# A minibinder against a Campylobacterales DUF2779 domain-containing protein

Target, DUF2779 domain-containing protein from Campylobacterales (possibly one domain of it): MTNKIINKTYIKTHTKLIRDYFSALTFPIYYLELSEVKQSEKKCSYFFYSLHIEYEDKSIEHKELDIVDNSDSHLTLAAILCKDIPNNVSILSSNIKMQKQIIKDLAIKYESLSPNLISIYENSKDLHCAFKETKEQF

Starting minibinder, the first incumbent: MEKEIEIELEEDDGDGTITITQPGDDKKIILEYSLPDVRIRVTIIRDDDDDEVRIYIEYEAETDSPSTLRALRLMRQLARIVALSLVRQ

Backbone model:
Amino acid sequence: MTNKIINKTYIKTHTKLIRDYFSALTFPIYYLELSEVKQSEKKCSYFFYSLHIEYEDKSIEHKELDIVDNSDSHLTLAAILCKDIPNNVSILSSNIKMQKQIIKDLAIKYESLSPNLISIYENSKDLHCAFKETKEQF
Amino acid sequence: MEKEIEIELEEDDGDGTITITQPGDDKKIILEYSLPDVRIRVTIIRDDDDDEVRIYIEYEAETDSPSTLRALRLMRQLARIVALSLVRQ
Repeated sequence: MTNKIINKTYIKTHTKLIRDYFSALTFPIYYLELSEVKQSEKKCSYFFYSLHIEYEDKSIEHKELDIVDNSDSHLTLAAILCKDIPNNVSILSSNIKMQKQIIKDLAIKYESLSPNLISIYENSKDLHCAFKETKEQF
Repeated sequence: MEKEIEIELEEDDGDGTITITQPGDDKKIILEYSLPDVRIRVTIIRDDDDDEVRIYIEYEAETDSPSTLRALRLMRQLARIVALSLVRQ
């Protein structure tokens, strides 16, 4: 016997505003999401990292990692960001304020990685404002 | 006229597959994700008359397990990406 959960969500965006907003983007386009989770017992952080890469032929590559470690998690995240995201690319993010703060802190802490991290910081644009979510009740 | 693209996602409890289908109309894209106990369907429709792209997300699951919630999050992320790609066509 299966209990069935059915959920419907309606999200919309306006095509002209999107075209204008994204007209300067170059392929590949990097969709970056970072989340920080603090471990209260150890006074350290770990991160959830998700990246989608959209290519001109509309293929999409996905990379995802839970970075579960104490003080080494910051270096691990910084290294993965620099490995996966080239300099001077188009980057979109849904939670851009928190993401930029994390990247800025890493760039200050790890000077050898700063040029790439600063590039990610500067090339990140806010994706969240392009979409409105509406729940359909009927 | 129909195109089908498969994107594979690695999961902690097994691999899930996202199928992307554009059935007969270059203004509609369907994303489907299936595991034995989860089905997620996203329908993306470009409506030029209303100057909108609409994303309908429907899912069926036996429970709201961690893997179901992760799959739904990934499908929401992918739906936004595909919707933006559809607008830029």

Every structure and every outcome below is a computer prediction; none has been tested at the bench.

## 1. Glu58 to Arg, Tyr59 to Trp, Arg70 to Gln, Ile81 to Lys

Two replacements fall on the binder's strand 4, where Glu58 lies against target Lys8 and Tyr59 against target Ile5 and Asn7. Two fall on its helix, where Arg70 forms a salt bridge with target Glu64 and Ile81 rests on target Tyr31 and His52.

Against the target, the quadruple mutant is predicted to perform worse than the incumbent, which stays. The new side chains have no reliably modelled positions, so their contacts cannot be read. One likely cost is Arg58, which brings positive charge towards Lys8, but the four effects are not separated.

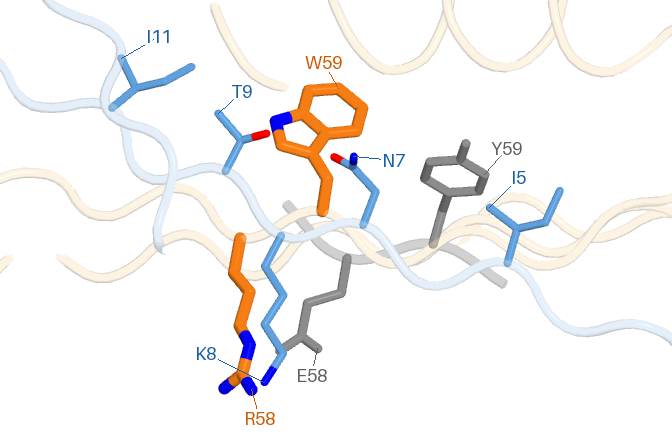
Close-up of Glu58 to Arg and Tyr59 to Trp laid onto the earlier design's pose, with old side chains gray, new ones orange, and target Ile5, Asn7, Lys8, Thr9 and Ile11 blue. In every panel, a dashed line is a polar contact in that particular model; some don't hold up in repeat predictions, and the text doesn't count them.

## 2. Ile7 to Val, Ile57 to Val, Glu62 to Gly, Arg73 to Phe

In the incumbent, loop residue Ile7 only grazes target Ile60. Ile57, on strand 4, pairs backbone to backbone with target Thr9, and Glu62, in the loop after it, sits on target Thr2. Arg73, on the helix, lies on target Phe48 and forms a salt bridge with target Glu64.

Predicted binding with these four replacements worsens, and the incumbent stays. The modelled pose is too uncertain to show what the new residues touch. Gly62 has no side chain to cover Thr2, which may contribute, but no single replacement can be blamed.

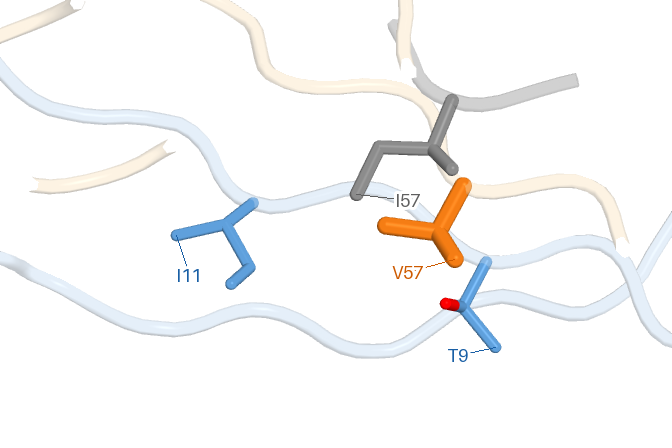
Close-up of Ile57 to Val, with target Thr9 and Ile11.

## 3. Pro66 to Leu, Gln77 to Phe

Both positions are on the helix. Pro66 has no steady contact with the target, while Gln77 lies against target His52.

Predicted binding of the binder after this pair of replacements is far better than that of the incumbent, and the double mutant takes its place. Leu66 now covers target Tyr46 and Phe48. Phe77 reaches target Tyr31, Leu32, Glu33, His52, Ser94 and Leu127. The likely reason is added hydrophobic and aromatic surface, though the pair does not show how much each residue gives.

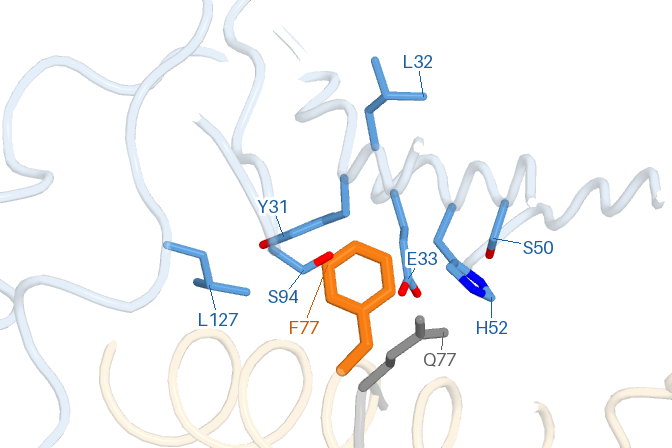
Close-up of Gln77 to Phe, with target Tyr31, Leu32, Glu33, Ser50, His52, Ser94 and Leu127.

## 4. Arg54 to Asp, Asp64 to Leu, Phe77 to Tyr, Arg80 to Tyr

Arg54, on strand 4, lies on target Tyr10, and loop residue Asp64 on target Ile5. On the helix, Phe77 fills the pocket just described. Arg80 covers target Ile11, Leu127, His128 and Phe131 and forms a salt bridge with target Glu133.

Relative to the incumbent, this mutant's interaction with the target is predicted to be far weaker, so the incumbent stays. No trustworthy placement emerges for the new side chains. Tyr77 would add a polar hydroxyl to a largely greasy contact, a plausible cost among four changes that cannot be told apart.

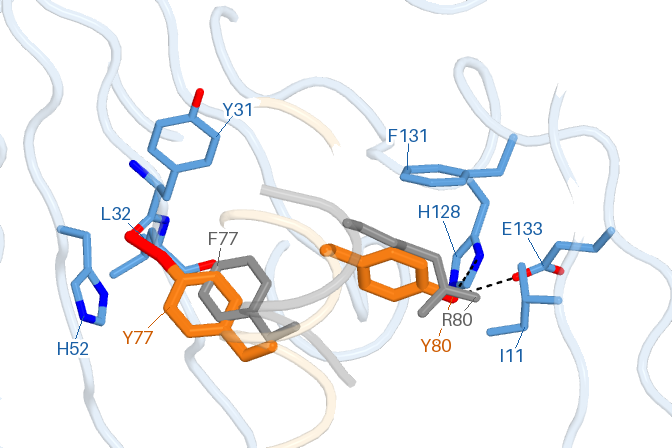
Close-up of Phe77 to Tyr and Arg80 to Tyr, with target Ile11, Tyr31, Leu32, His52, His128, Phe131 and Glu133.

## 5. Ile7 to Ser, Arg70 to Tyr, Arg80 to Leu, Ser85 to Lys

Ile7 now lies on target His62. Along the helix, Arg70 touches target Phe48 and forms a salt bridge with target Asp66, Arg80 keeps the contacts given above, and Ser85 hydrogen-bonds to target Glu54.

Against the target, this form is predicted to perform far worse than the incumbent, which stays. The new contacts are unresolved. Tyr70 cannot replace the charge pairing with Asp66, which may be part of the loss; the other three replacements remain equally open suspects.

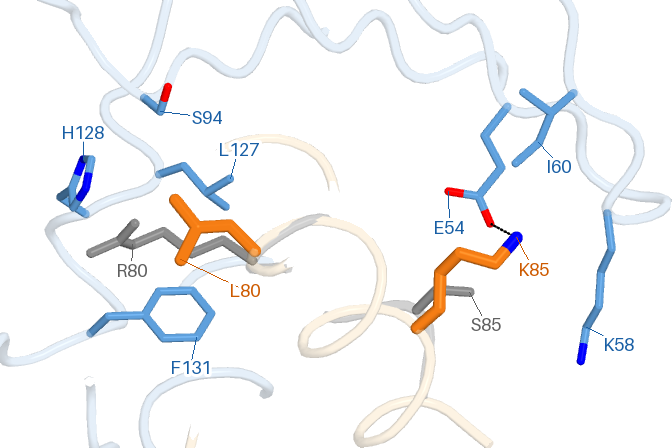
Close-up of Arg80 to Leu and Ser85 to Lys, with target Glu54, Lys58, Ile60, Ser94, Leu127, His128 and Phe131.

## 6. Glu58 to Asn, Arg73 to Asp

Glu58, on strand 4, now rests on target Phe138. Arg73, on the helix, lies on target Glu33 and Phe48 and forms a salt bridge with Glu33.

Predicted binding with this pair becomes far worse, and the incumbent stays. The model settles on no dependable arrangement for either new residue. In this setting, Asp73 would swap an attraction to Glu33 for a repulsion, a reasonable suspect, though Asn58 changes at the same time.

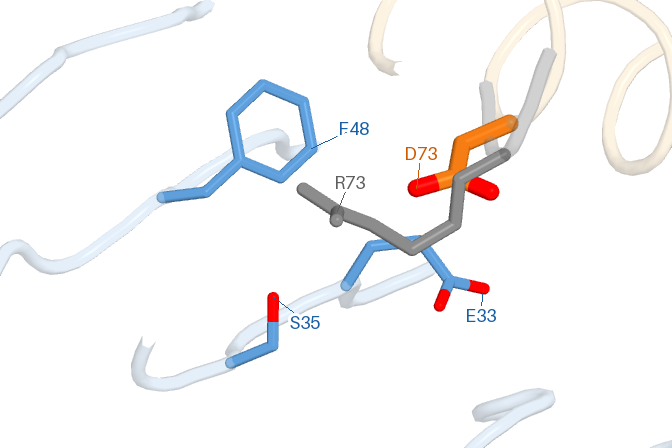
Close-up of Arg73 to Asp, with target Glu33, Ser35 and Phe48.

## 7. Leu31 to Gln, Ile81 to Arg

Leu31, on the binder's strand 2, makes no steady contact with the target. Ile81, on the helix, packs against target Tyr31 and His52.

Predicted binding of the binder after both replacements is far worse than that of the incumbent, which stays. The new positions are too uncertain to interpret. Gln31 puts a polar group where a greasy one stood and may disturb the binder itself, but the contacts do not establish this.

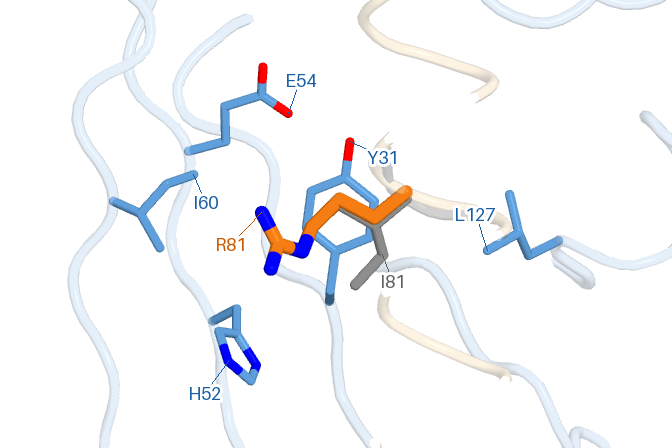
Close-up of Ile81 to Arg, with target Tyr31, His52, Glu54, Ile60 and Leu127.

## 8. Glu52 to Tyr, Arg80 to Leu

Glu52, on strand 4, covers target Lys12 and His14 and forms a salt bridge with Lys12. Arg80, on the helix, touches target Ile11, Leu127, His128 and Phe131 and pairs with target Glu133.

Relative to the incumbent, the double mutant's interaction with the target is predicted to be weaker, and the incumbent stays. Here the pose is readable. Tyr52 lies on Lys12, Thr13 and His14, while Leu80 keeps only Leu127 and Phe131. Losing the opposite charge beside Lys12 probably hurts, but the share due to Leu80 is unknown.

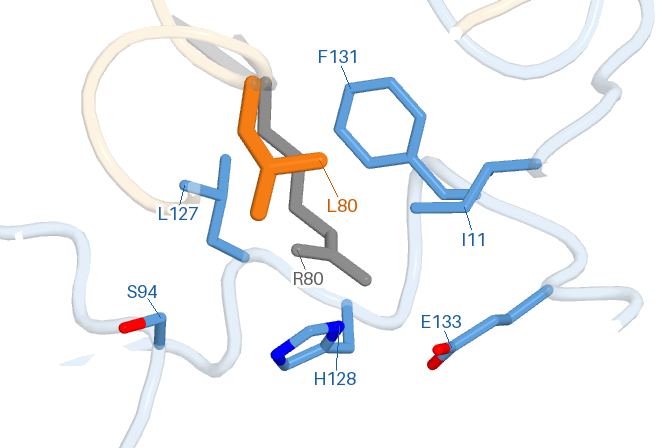
Close-up of Arg80 to Leu, with target Ile11, Ser94, Leu127, His128, Phe131 and Glu133.

## 9. Arg54 to His, Tyr56 to Phe

These neighbours on strand 4 both meet target Tyr10; Tyr56 also meets target Phe138.

Against the target, the double mutant is predicted to perform better than the incumbent and replaces it. His54 hydrogen-bonds to Tyr10 and packs on both Tyr10 and Lys12. Phe56 keeps the contacts of the old Tyr. His54 probably carries less positive charge near Lys12 than Arg did while adding an aromatic ring, but the gain belongs to the pair.

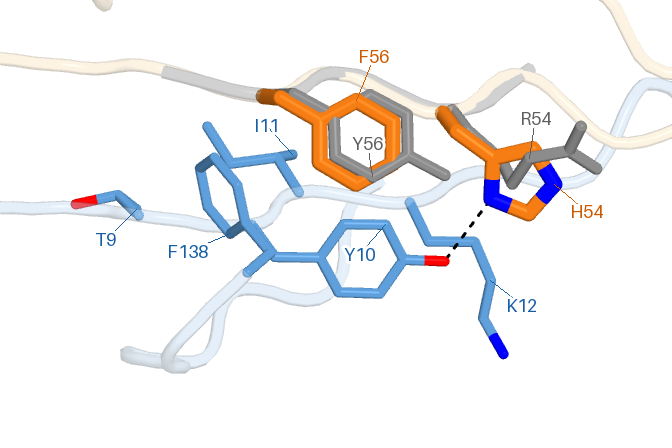
Close-up of Arg54 to His and Tyr56 to Phe, with target Thr9, Tyr10, Ile11, Lys12 and Phe138.

## 10. Val53 to Ala, Ile55 to Val

Both residues sit mid-strand 4 and pair backbone to backbone with the target, Val53 with Thr13 and Ile55 with Ile11. Their side chains cover Thr13 in one case, Ile11 and Phe131 in the other.

Predicted binding with the two replacements becomes far worse, and the incumbent stays. The new contacts cannot be placed with confidence. Both side chains are smaller, so lost hydrophobic cover is the likely reason.

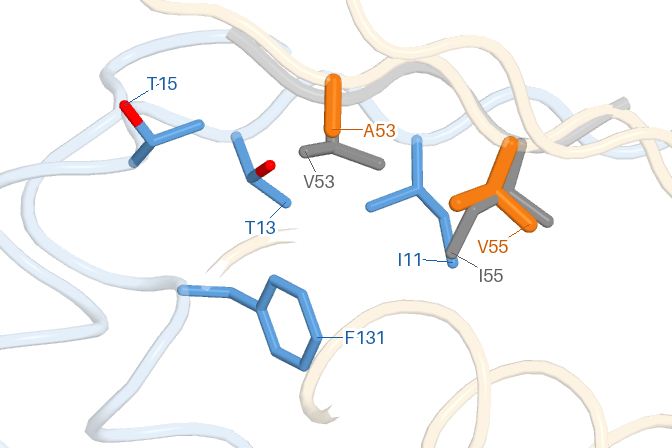
Close-up of Val53 to Ala and Ile55 to Val, with target Ile11, Thr13, Thr15 and Phe131.

## 11. Glu58 to Asn, Glu60 to Gln

On strand 4, Glu58 grazes target Asn7 and Lys8, while Glu60 lies on target Lys4 and forms a salt bridge with it.

Predicted binding of the binder after this pair is on par with that of the incumbent, which stays. Asn58 makes the same slight contacts, and Gln60 still covers Lys4 without the salt bridge. That charge pair probably contributes little here, perhaps because the remaining contact suffices.

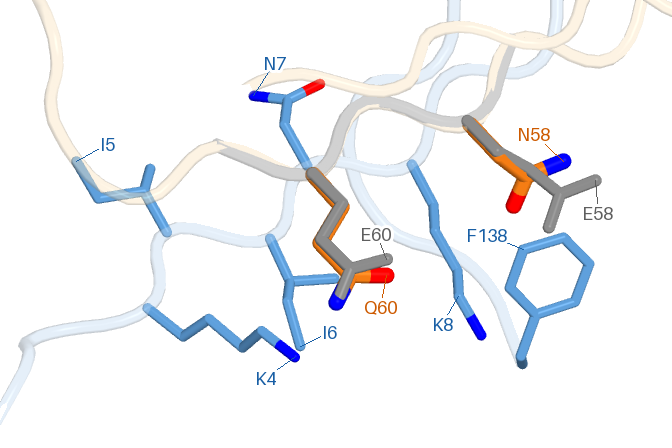
Close-up of Glu58 to Asn and Glu60 to Gln, with target Lys4, Ile5, Ile6, Asn7, Lys8 and Phe138.

## 12. Arg73 to Leu, Phe77 to Tyr

On the helix, Arg73 touches target Glu33 and Phe48, forms a salt bridge with Glu33 and hydrogen-bonds to target Ser35. Phe77 still fills its pocket from Tyr31 to Leu127.

Relative to the incumbent, this mutant's interaction with the target is predicted to be far weaker, and the incumbent stays. Leu73 keeps only Phe48. Tyr77 hydrogen-bonds to the backbone of target Tyr31 and Leu32 but gives up Ser94 and Leu127. The extra hydroxyl probably fits this greasy contact poorly, though Leu73 may share the blame.

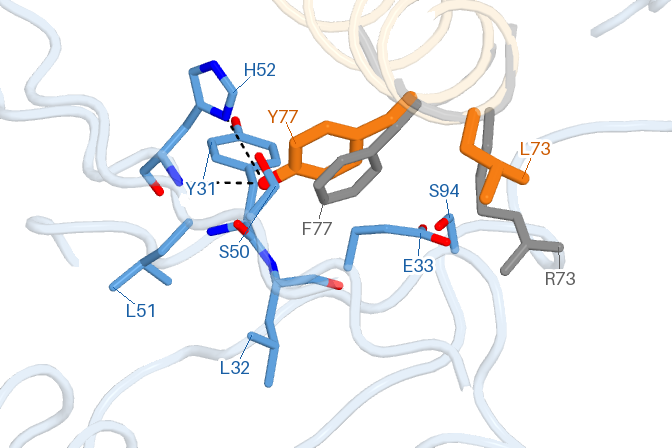
Close-up of Arg73 to Leu and Phe77 to Tyr, with target Tyr31, Leu32, Glu33, Ser50, Leu51, His52 and Ser94.

## 13. Asp50 to His, Leu78 to Ala

Asp50, in the loop before strand 4, just reaches target His14. Leu78, on the helix, packs against target His52.

Against the target, the double mutant is predicted to perform far worse than the incumbent, which stays. His50 touches His14 as lightly as Asp did, while Ala78 has no steady target contact, and Phe77 also loses His52. The smaller side chain at 78 is the likelier cause, but the pair leaves this unproven.

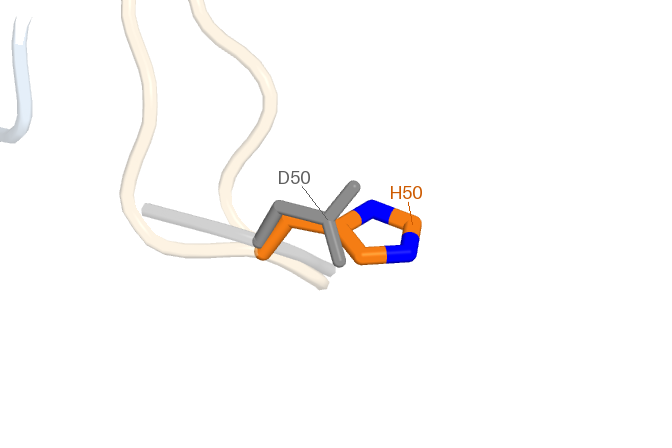
Close-up of Asp50 to His, with no target residue near enough to be drawn.

## 14. Glu8 to Tyr, Phe77 to His

Loop residue Glu8 makes slight contact with target His62. Phe77, on the helix, packs closely on target Tyr31, Leu32, Glu33, His52, Ser94 and Leu127.

Predicted binding with these replacements becomes far worse, and the incumbent stays. Tyr8 changes little at His62. His77 is left with only light contacts and loses Leu32. A smaller, more polar ring probably fills this pocket less well, though Tyr8 is not excluded.

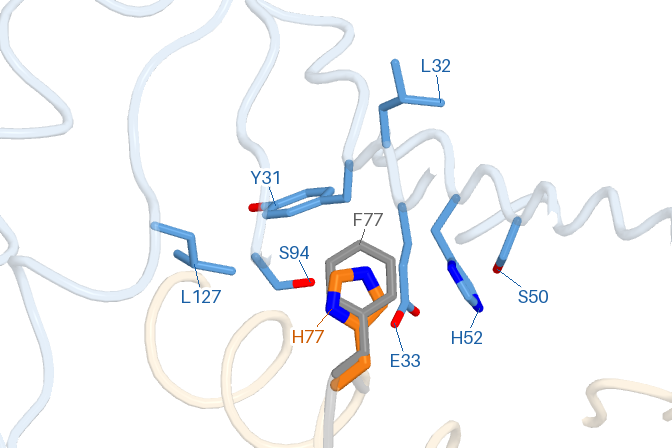
Close-up of Phe77 to His, with target Tyr31, Leu32, Glu33, Ser50, His52, Ser94 and Leu127.

## 15. Arg73 to Asp, Arg80 to Tyr, Ile81 to Arg, Leu84 to Arg

All four lie on the helix. Arg73 pairs with target Glu33, Arg80 with target Glu133; Ile81 rests on target Tyr31 and His52, and Leu84 on target Phe22.

Predicted binding of the binder after this set is better than that of the incumbent, and the quadruple mutant takes over. Arg81 and Arg84 both form salt bridges with target Glu54; Arg81 also bonds to the backbone of Lys58, and Arg84 to Tyr31. Tyr80 keeps Leu127 and Phe131. Asp73 hydrogen-bonds to Ser50 despite lying near Glu33. The new pairing with Glu54 probably outweighs that repulsion, but the contributions are not isolated.

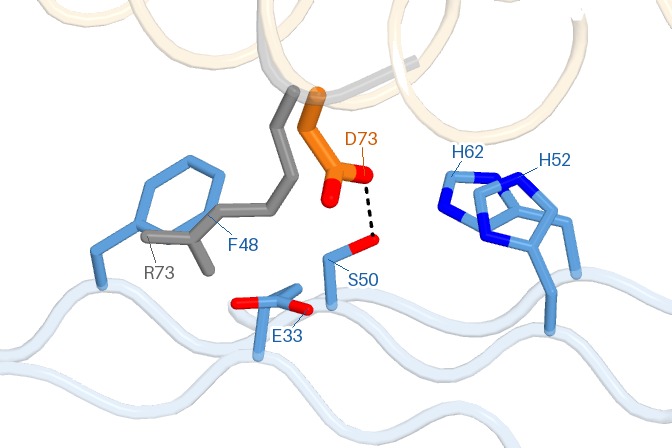
Close-up of Arg73 to Asp, the old binder laid onto the new pose, with target Glu33, Phe48, Ser50, His52 and His62.

## 16. Asp51 to Ser, Ala61 to Phe

These residues stand at opposite ends of strand 4, pairing backbone to backbone with target Thr15 and Ile5 respectively.

Relative to the incumbent, the double mutant's interaction with the target is predicted to be far weaker, and the incumbent stays. Both backbone pairings survive, and Phe61 adds contact with Ile5. However, Tyr59 loses Ile5 and Ile55 loses Ile11. The bulk of Phe61 may crowd its neighbours; the part played by Ser51 is unclear.

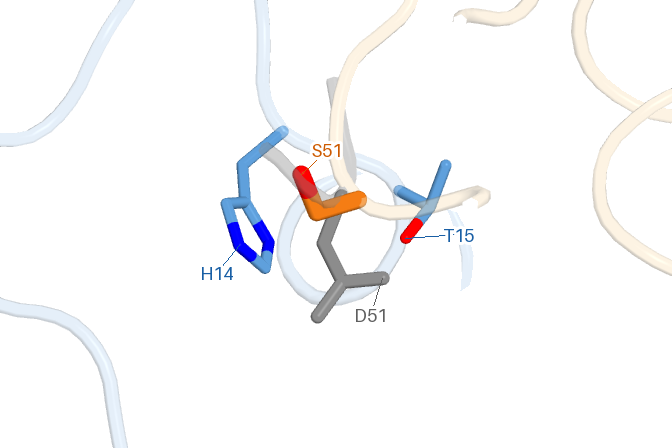
Close-up of Asp51 to Ser, with target His14 and Thr15.

## 17. Tyr59 to Glu, Val87 to Ala

Tyr59, on strand 4, packs on target Ile5 and Asn7 and pairs with Asn7 through its backbone. Val87, near the helix end, covers target Thr15, Ile18 and Arg19, and its backbone bonds to Arg19.

Against the target, this form is predicted to perform on a par with the incumbent, which stays. Glu59 loses Ile5 but gains a hydrogen bond to Asn7. Ala87 keeps Thr15, Ile18 and the backbone bond. The retained contacts probably explain the tolerance.

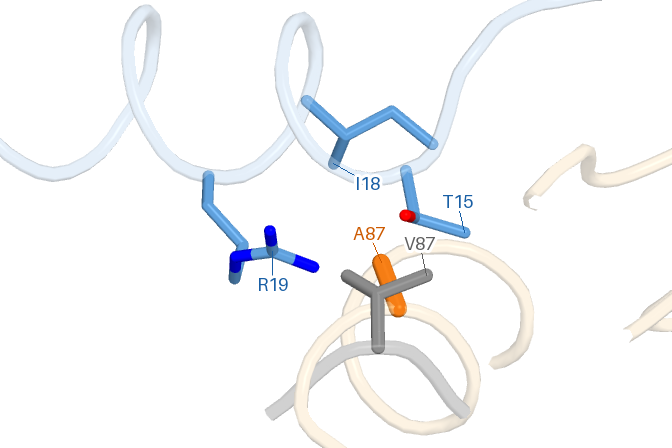
Close-up of Val87 to Ala, with target Thr15, Ile18 and Arg19.

## 18. Asp13 to Ile, Glu58 to Asp, Glu62 to Asp, Arg81 to Tyr

Loop residue Asp13 has no steady target contact. Glu58 lies on target Phe138, and Glu62 lightly touches target Thr2 to Ile5. Arg81, on the helix, pairs with target Glu54, bonds to the backbone of Lys58 and covers Ile60.

Predicted binding with these replacements holds, and the incumbent stays. Ile13 still touches nothing steadily, Asp58 only grazes Asn7 and Lys8, and Asp62 gains a salt bridge with Lys4. Tyr81 loses the charge pairing but keeps Glu54, Ile60 and the Lys58 backbone bond, which may be enough.

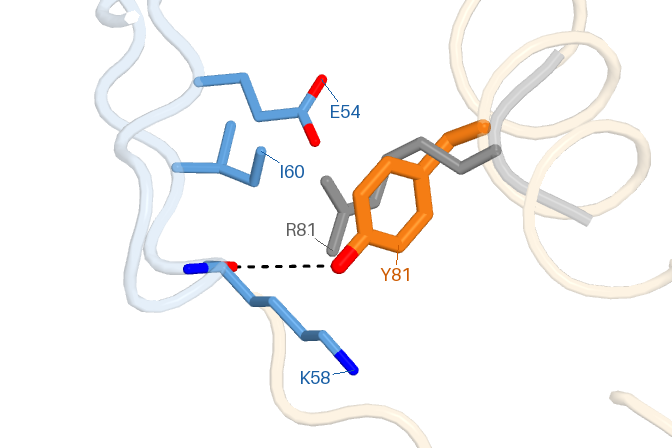
Close-up of Arg81 to Tyr, with target Glu54, Lys58 and Ile60.

## The best design

The quadruple mutant of trial 15 is the overall best, with predicted binding far better than the starting design's: MEKEIEIELEEDDGDGTITITQPGDDKKIILEYSLPDVRIRVTIIRDDDDDEVHIFIEYEAETDSLSTLRALDLMRFLAYRVARSLVRQ

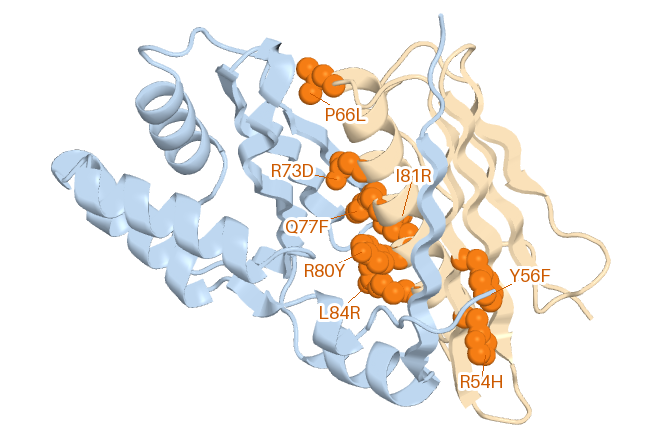
The whole final complex, target pale blue and binder pale orange, with side chains that differ from the start as orange spheres.

## What this target wants from a binder

The predictions favor a binder strand that pairs with target residues Ile5 to Thr15, backed by a helix across Tyr31, Phe48, His52 and Glu54. On the strand, keep Val53 and Ile55, since trimming both together costs dearly. Glu52 suits Lys12, and His54 with Phe56 suits Tyr10. Positions 58 to 60 are more forgiving: Asp or Asn at 58, Glu at 59 and Gln at 60 all appear in mutants that hold level. A large residue at 61 is a risk, though it was tried only alongside Ser51.

On the helix, position 77 favors Phe; every mutant with Tyr or His there does far worse, always with other changes present. Leu66 offers greasy cover for Phe48, and Leu78 is best left large. Arg84 suits Glu54, while position 81 accepts Arg or Tyr once the rest of that helix face is in place. Position 87 tolerates Ala.

Context matters at 73, 80 and 81: Asp73, Tyr80 and Arg81 each appear in failing mutants, yet all belong to the best design. They are better treated as a set with Arg84 than as separate rules. Avoid polar replacements in the Phe77 pocket, loss of hydrophobic cover mid-strand, and positive charge at 58 near Lys8, the last resting on a single mutant with several changes.